Mutating a nanobody against a phage gp6-like connector protein

A tyrosine, projecting from a helix next to a loop and a short strand, was the landmark of this site on the phage gp6-like head-tail connector protein from Ligilactobacillus agilis. The binder was a nanobody, numbered here sequentially along its chain. All structures and effects on binding described below were computed, and none was measured.

Target: MVTVEDLKNSLRIDNVEDDKLIQTFINSAESYIKSAVGKQADSLENDDRYKVAVIFLAGMYYQKRAETEVKIPYQIRSIIGQLQAEYQ

Starting nanobody: QVQLQESGGGLEQPGGSLRLSCATSGVLSSLVNVGWYRQAPGKQRELVATFYSDGTTIYADFVEGRFTISRDNAKNTVYLQMNGLRPEDTAVYYCHAMKPNPAEFRVRFYWGQGTQVTVSS

The two are predicted to dock like this:
Amino acid sequence: MVTVEDLKNSLRIDNVEDDKLIQTFINSAESYIKSAVGKQADSLENDDRYKVAVIFLAGMYYQKRAETEVKIPYQIRSIIGQLQAEYQ
Amino acid sequence: QVQLQESGGGLEQPGGSLRLSCATSGVLSSLVNVGWYRQAPGKQRELVATFYSDGTTIYADFVEGRFTISRDNAKNTVYLQMNGLRPEDTAVYYCHAMKPNPAEFRVRFYWGQGTQVTVSS
Repeated sequence: MVTVEDLKNSLRIDNVEDDKLIQTFINSAESYIKSAVGKQADSLENDDRYKVAVIFLAGMYYQKRAETEVKIPYQIRSIIGQLQAEYQ
Repeated sequence: QVQLQESGGGLEQPGGSLRLSCATSGVLSSLVNVGWYRQAPGKQRELVATFYSDGTTIYADFVEGRFTISRDNAKNTVYLQMNGLRPEDTAVYYCHAMKPNPAEFRVRFYWGQGTQVTVSS
């Protein structure tokens, strides 16, 4: 499970002011990846590739929150593809 | 494209109430992280309240139980009921939403133009 602390460590955030906001972006990243992977998404929670993808995507949401879009990078798309193949 | 239009702001006395509305031009159920932010002069935009993707709600700590977010999917509208207003709640309130597009490998962010809430001292 990805926590607010996991994301803050990844982004080197050392305060609590955005904790609720960070939590919403973690939730949105999890929802996006689970939807993209499909049927067996609930079994993903302890897969390290899933956790890495969630942290990366939520971090992008946070860093780019004032922009109009986030494009999913190839590295995350590759992880999603691996998970789709293994969690059918 | 999704357009967000806020309404319901205005001038209020301390302890008073306002209800903000955010009309969406798209299907509300296709949007995620639908919610409200605010920005006071000279400050950064901050979260007020939002829905998680599973429909549960999250509120900033400063809300302290005074505000309630809700939605009406049939009307494609999100609401913020603001009770117990304080002068420090004075800000422009913005509606915000995210729309995933997995086929294009992107997520789009939408902001309304904002509605002013002013609480007199």

In the starting model, CDR3 residues M98, V107 and F109 surrounded that tyrosine, the target's Y61, while the CDR3 backbone hydrogen-bonded to target T68, V70 and I72. CDR1, CDR2 and part of the framework covered the target helix running from K20 through Y32. Each mutant of the nanobody was compared with the parent sequence, meaning the best design up to that point.

1. P100T, in CDR3, ranked worse. Threonine packed against target Y32 as proline had, but the binder's F109 lost its packing on target T68 and V70, and its Y59 lost a backbone hydrogen bond to target K20. The rigid proline may have helped hold the loop in register.

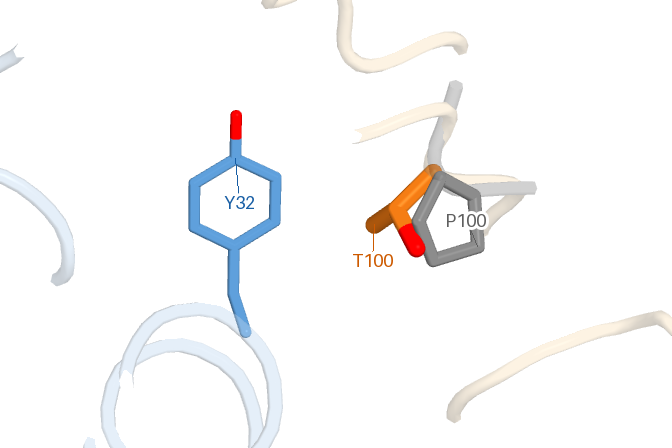
P100T beside target Y32, with the old side chain gray, the new one orange and target residues blue. These views use one predicted model apiece and draw its polar contacts as dashes; some don't hold up in repeat predictions, and the text doesn't count them.

2. I58E/R106K was inferior by the score. In CDR2, glutamate formed a salt bridge with target K20 but gave up the isoleucine's packing on T24. In CDR3, lysine preserved the salt bridge to target E69. The new charge pair may not have repaid the lost nonpolar contact, though neither mutation was tested alone.

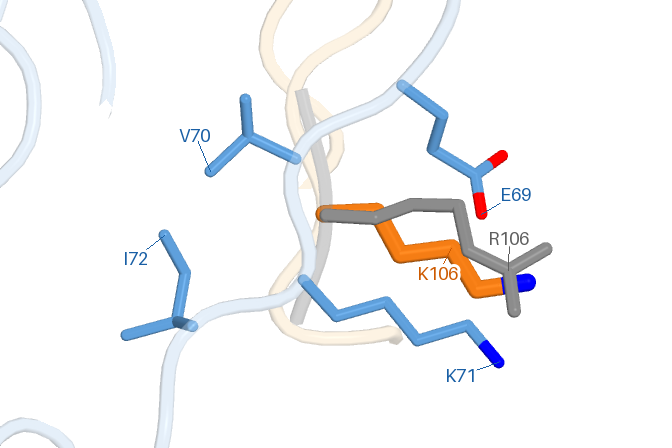
R106K with target E69, V70, K71 and I72.

3. V107Q left the ranking about the same, and the parent sequence stayed. This CDR3 valine had packed on target Y32 and Y61. Glutamine lost Y32 but added a hydrogen bond to Y61 and kept the backbone bond to V70, so the position could evidently accommodate a polar group.

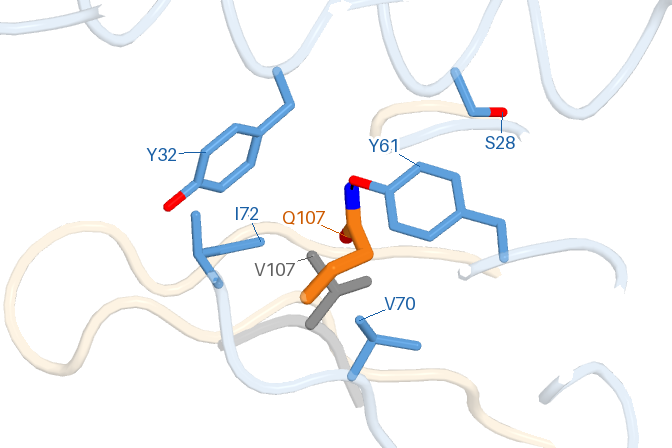
V107Q among target S28, Y32, Y61, V70 and I72.

4. For V107L, the predicted effect was strongly negative. The complex could no longer be modelled with confidence, leaving no contacts to compare. Since the longer glutamine had been tolerated, size alone was an unlikely cause. Leucine's forked, nonpolar end may have fitted poorly between the target's tyrosines.

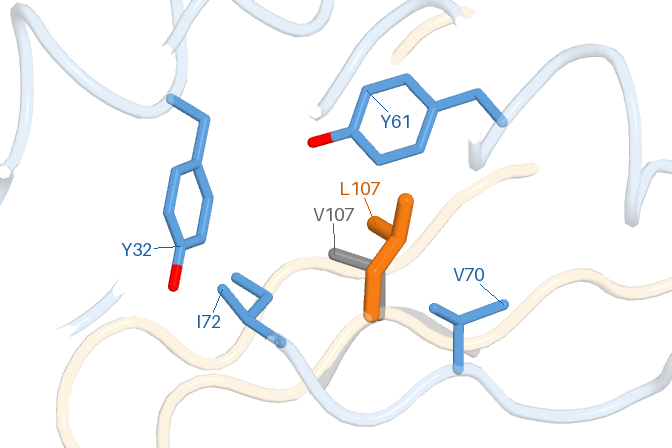
V107L with target Y32, Y61, V70 and I72.

5. M98L ranked below the parent sequence. Methionine had reached from CDR3 to both F25 and Y61 of the target, whereas leucine held only Y61. A flexible, unbranched chain was probably better able to span the two rings.

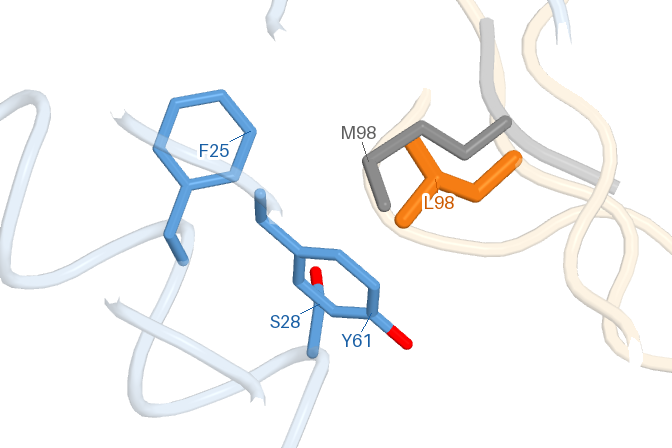
M98L near target F25, S28 and Y61.

6. The predicted effect of R106V/R108I was negative. Both CDR3 arginines had formed salt bridges with target E69, and their replacements merely packed against it. Removing R106 also took a positive charge away from target K71, but leaving E69 without a charged partner plausibly cost more.

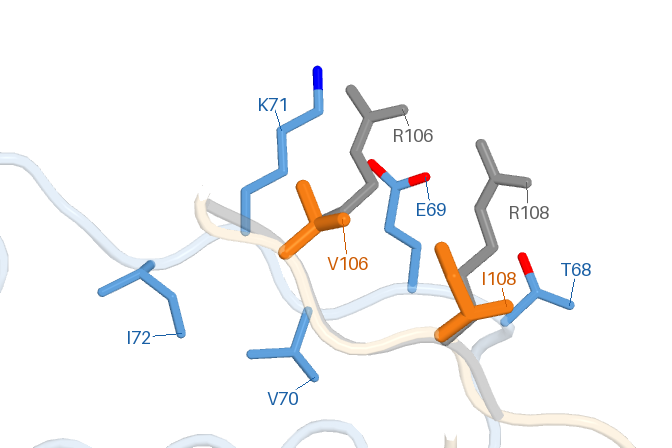
R106V/R108I along target residues T68 to I72.

7. I58W/F109L was far inferior by the score, and no reliable binding arrangement emerged. The binder's F109 had nestled among target Y61, K64, R65, E67, T68 and V70, a surface that leucine would cover less fully. Tryptophan might also have crowded target K20 and T24. Either change could have been responsible.

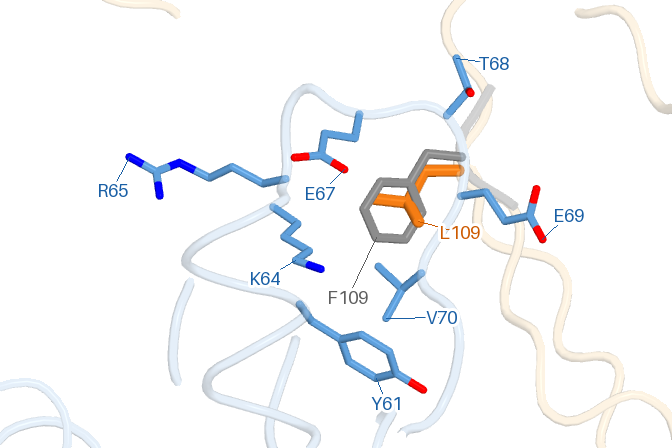
F109L with target Y61, K64, R65 and residues E67 to V70.

8. N101D made no appreciable difference to the ranking and was not kept. The CDR3 asparagine had only grazed target Y32, and aspartate found no lasting partner, so the added charge had little to act on.

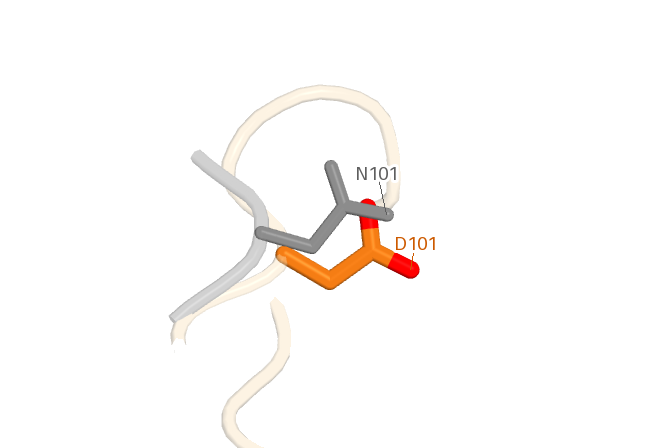
N101D, with no target residue near enough to be drawn.

9. R106V/V107T ranked better and became the parent sequence. Valine packed on target E69 and K71, ending the close approach of like charges, while the binder's R108 remained available to pair with E69. Threonine, much the same shape as the valine it replaced, lost contact with target Y32 but hydrogen-bonded to Y61, keeping its packing there and the backbone bond to V70. Both changes made chemical sense, and their contributions could not be separated.

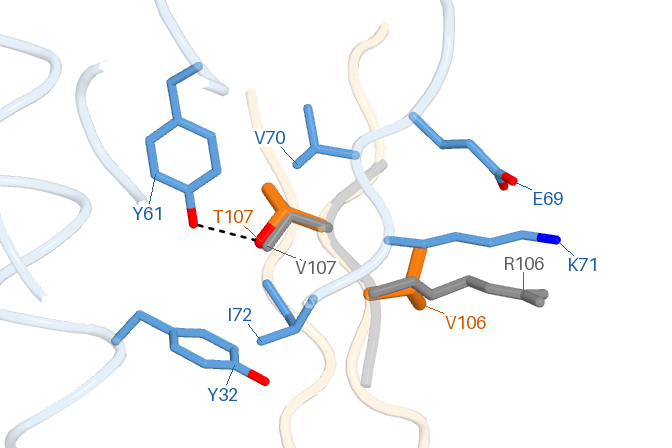
R106V/V107T with target Y32, Y61 and residues E69 to I72.

10. With T107S, the predicted effect was negative. Serine made the same kinds of contact with target Y61 and V70, so the contacts did not explain the decline. Threonine's methyl group may have filled space more snugly or favored the extended backbone needed for strand pairing.

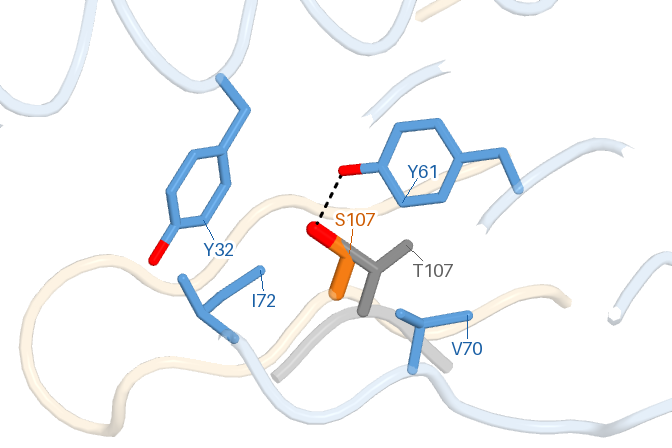
T107S beside target Y32, Y61, V70 and I72.

11. Y52F was far superior by the score and was carried forward. The CDR2 ring still lay on target T24 and N27 but left Q23, which the binder's I58 picked up. Binder V32 gained packing on target S28, while N33 lost its bond to the T24 backbone and P102 left target Y32. The tyrosine hydroxyl had shown no hydrogen bond to the target, so removing it may have let the ring settle better, although these modest shifts hardly accounted for so large a gain.

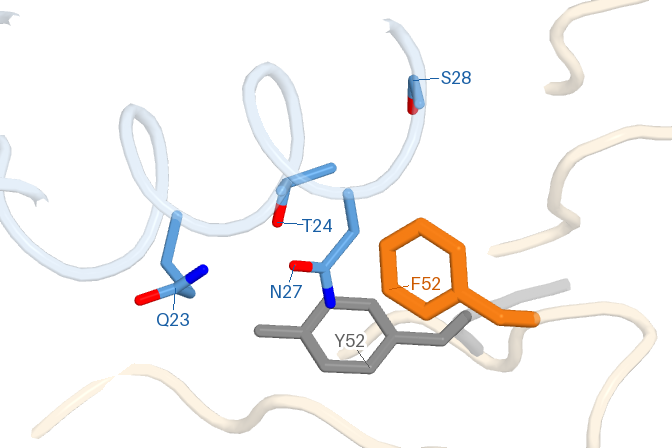
Y52F against target Q23, T24, N27 and S28.

12. Y59S ranked worse. By this stage the CDR2 tyrosine only brushed target K20, and the serine mutant restored a backbone hydrogen bond to it. Elsewhere, binder N33 regained contact with target T24, but I58 lost its packing on T24 and V32 came away from S28. Those indirect losses may have outweighed the new bonds.

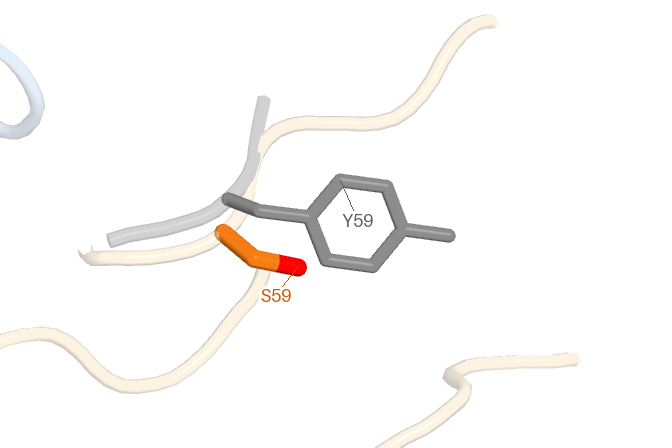
Y59S, with no target residue close enough to appear.

13. M98I/V106T was about level by the score, so the parent sequence stood. Isoleucine retained target F25 but lost S28 and Y61. Threonine packed on both E69 and K71 of the target, and binder V32, P102 and R108 also gained packing. Gains and losses may have cancelled, so this did not show that M98I alone was harmless.

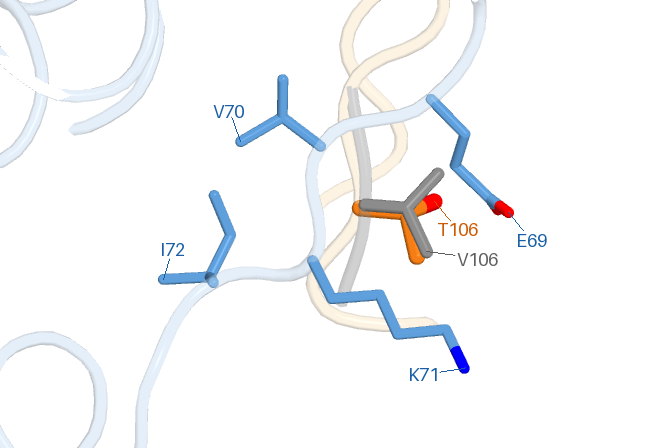
V106T next to target E69, V70, K71 and I72.

14. The predicted effect of N33P was positive, and it joined the parent sequence. In CDR1, proline gave up the asparagine's hydrogen bond to target S28 and made only glancing contact with T24 and S28. However, binder V32 exchanged its packing on S28 for a backbone hydrogen bond, and P102 returned to target Y32. Proline probably helped by shaping the loop for its neighbor.

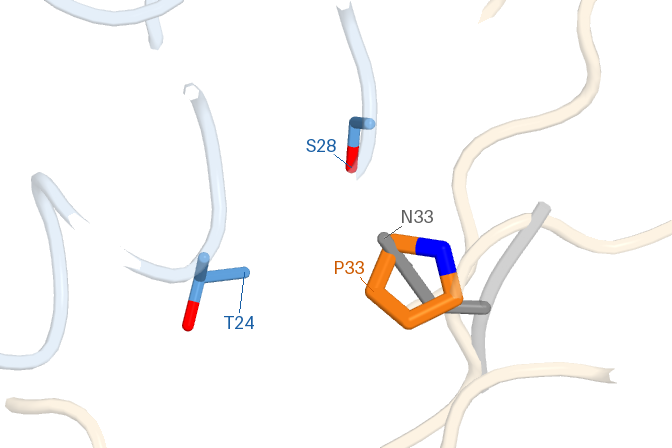
N33P near target T24 and S28.

15. Y59N ranked about the same and was not adopted. Like serine, asparagine allowed a backbone hydrogen bond to target K20 where tyrosine had scarcely made contact. That bond had now appeared in both mutants without improving either, suggesting that it was worth little.

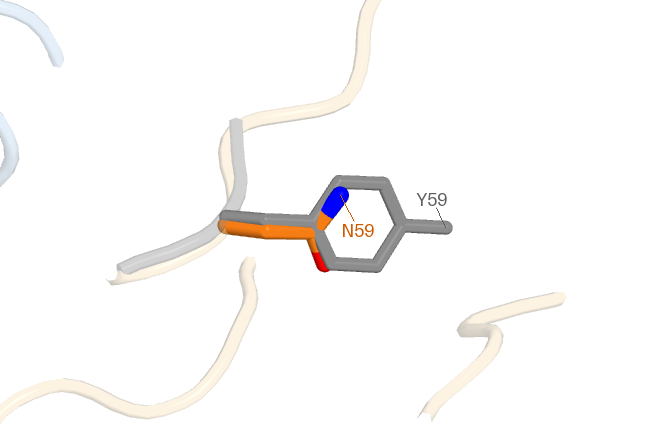
Y59N, with no target residue within drawing range.

16. F52V proved inferior by the score. Valine still touched target T24 and N27 but fell short of S28, which phenylalanine now reached. Binder V32 and M98 lost their contacts with S28 as well. The broad ring seemed to support the surrounding interface in a way that a small aliphatic group could not.

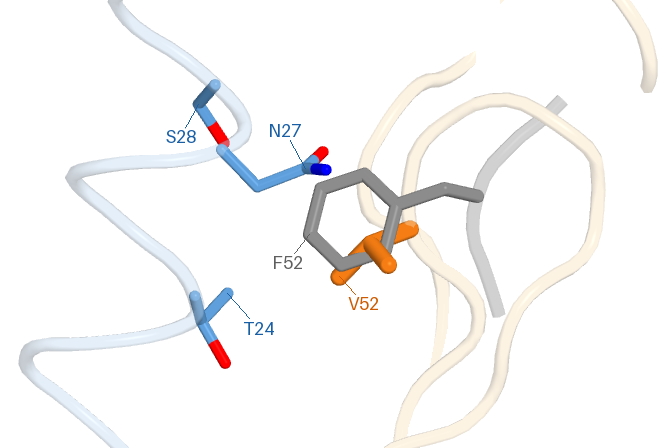
F52V with target T24, N27 and S28.

17. I58T/T107M ranked far worse, and the model gave no trustworthy placement of the nanobody. The isoleucine had packed on target K20, Q23 and T24, for which threonine offered less nonpolar surface. Methionine at 107 replaced the hydroxyl bonded to target Y61 with a longer, greasy chain. The damage could not be assigned to either one.

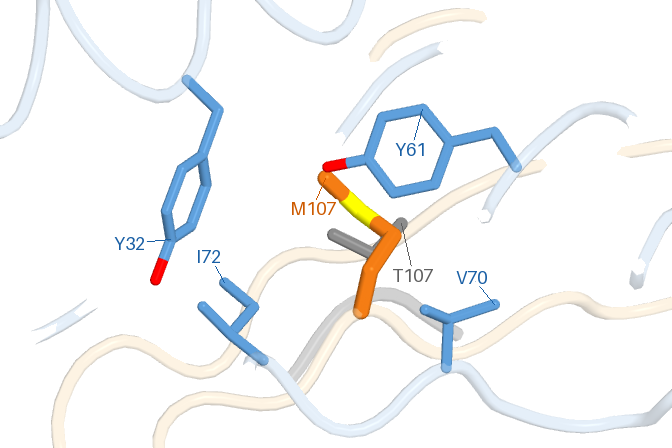
T107M among target Y32, Y61, V70 and I72.

18. For Y59A, the predicted effect was neutral, and the parent sequence was retained. Alanine, like tyrosine, made only faint contact with target K20. Losing the whole ring at no clear cost suggested that it contributed little, and that the drop with serine had another cause.

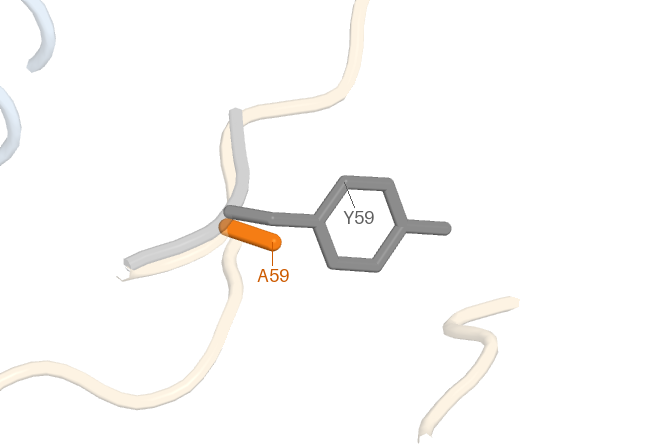
Y59A, shown with no target residue in range.

19. I58D/T107I was far inferior by the score, with no dependable model of the complex. Aspartate put a short, charged group where isoleucine had covered target K20, Q23 and T24. Isoleucine at 107 kept threonine's branching but added bulk and could not hydrogen-bond to target Y61. The result echoed V107L, though the change at 58 may have contributed.

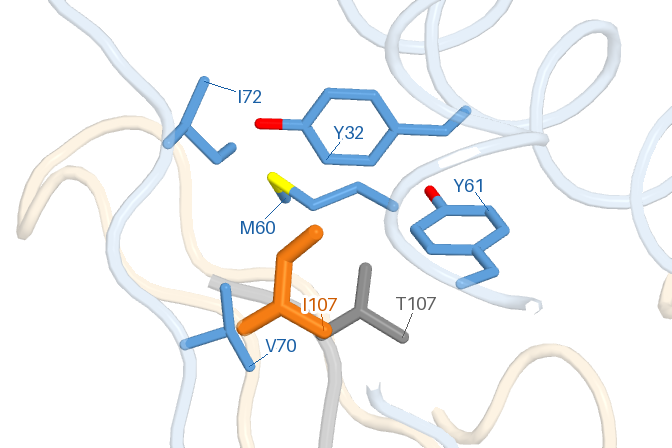
T107I with target Y32, M60, Y61, V70 and I72.

The best design was mutant 14, carrying N33P/Y52F/R106V/V107T. It ranked far better than the starting nanobody, and its interface was predicted with confidence.

Final nanobody: QVQLQESGGGLEQPGGSLRLSCATSGVLSSLVPVGWYRQAPGKQRELVATFFSDGTTIYADFVEGRFTISRDNAKNTVYLQMNGLRPEDTAVYYCHAMKPNPAEFVTRFYWGQGTQVTVSS

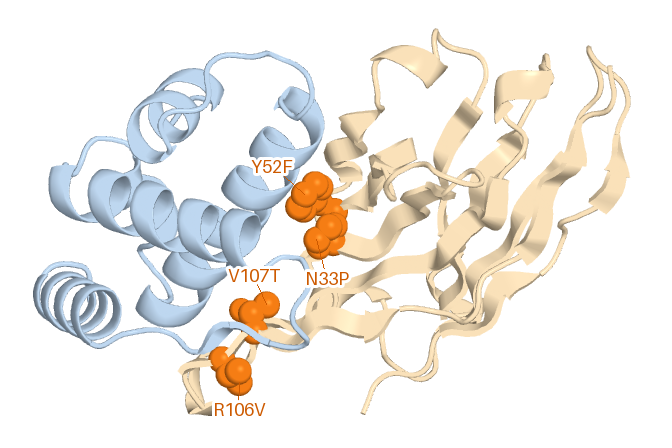
The final complex, with the target pale blue, the binder pale orange and the side chains that differ from the start as orange spheres.

For this target, the predictions favored a CDR3 that paired its backbone with target T68, V70 and I72 through binder F109, T107 and F105, and gathered its side chains around target Y61. Position 107 did best with threonine, compact and able to hydrogen-bond. Serine was poorer, and every mutant with a nonpolar residue larger than valine there fell sharply, though only leucine was tested alone. Methionine at 98 and proline at 100 were worth keeping, as, on less direct evidence, were phenylalanine at 109 and arginine at 108 opposite target E69. Position 106, beside target K71, did not need a charge in the best design.

Along the target helix, the predictions favored phenylalanine at binder position 52 over both tyrosine and valine, and proline at 33. Isoleucine was the safest choice at 58, although its replacements were only tried alongside other mutations. Binder positions 59 and 101 offered no gain. The changes to avoid were those that reduced nonpolar cover on the helix, added greasy bulk at 107 or left target E69 without a positive partner.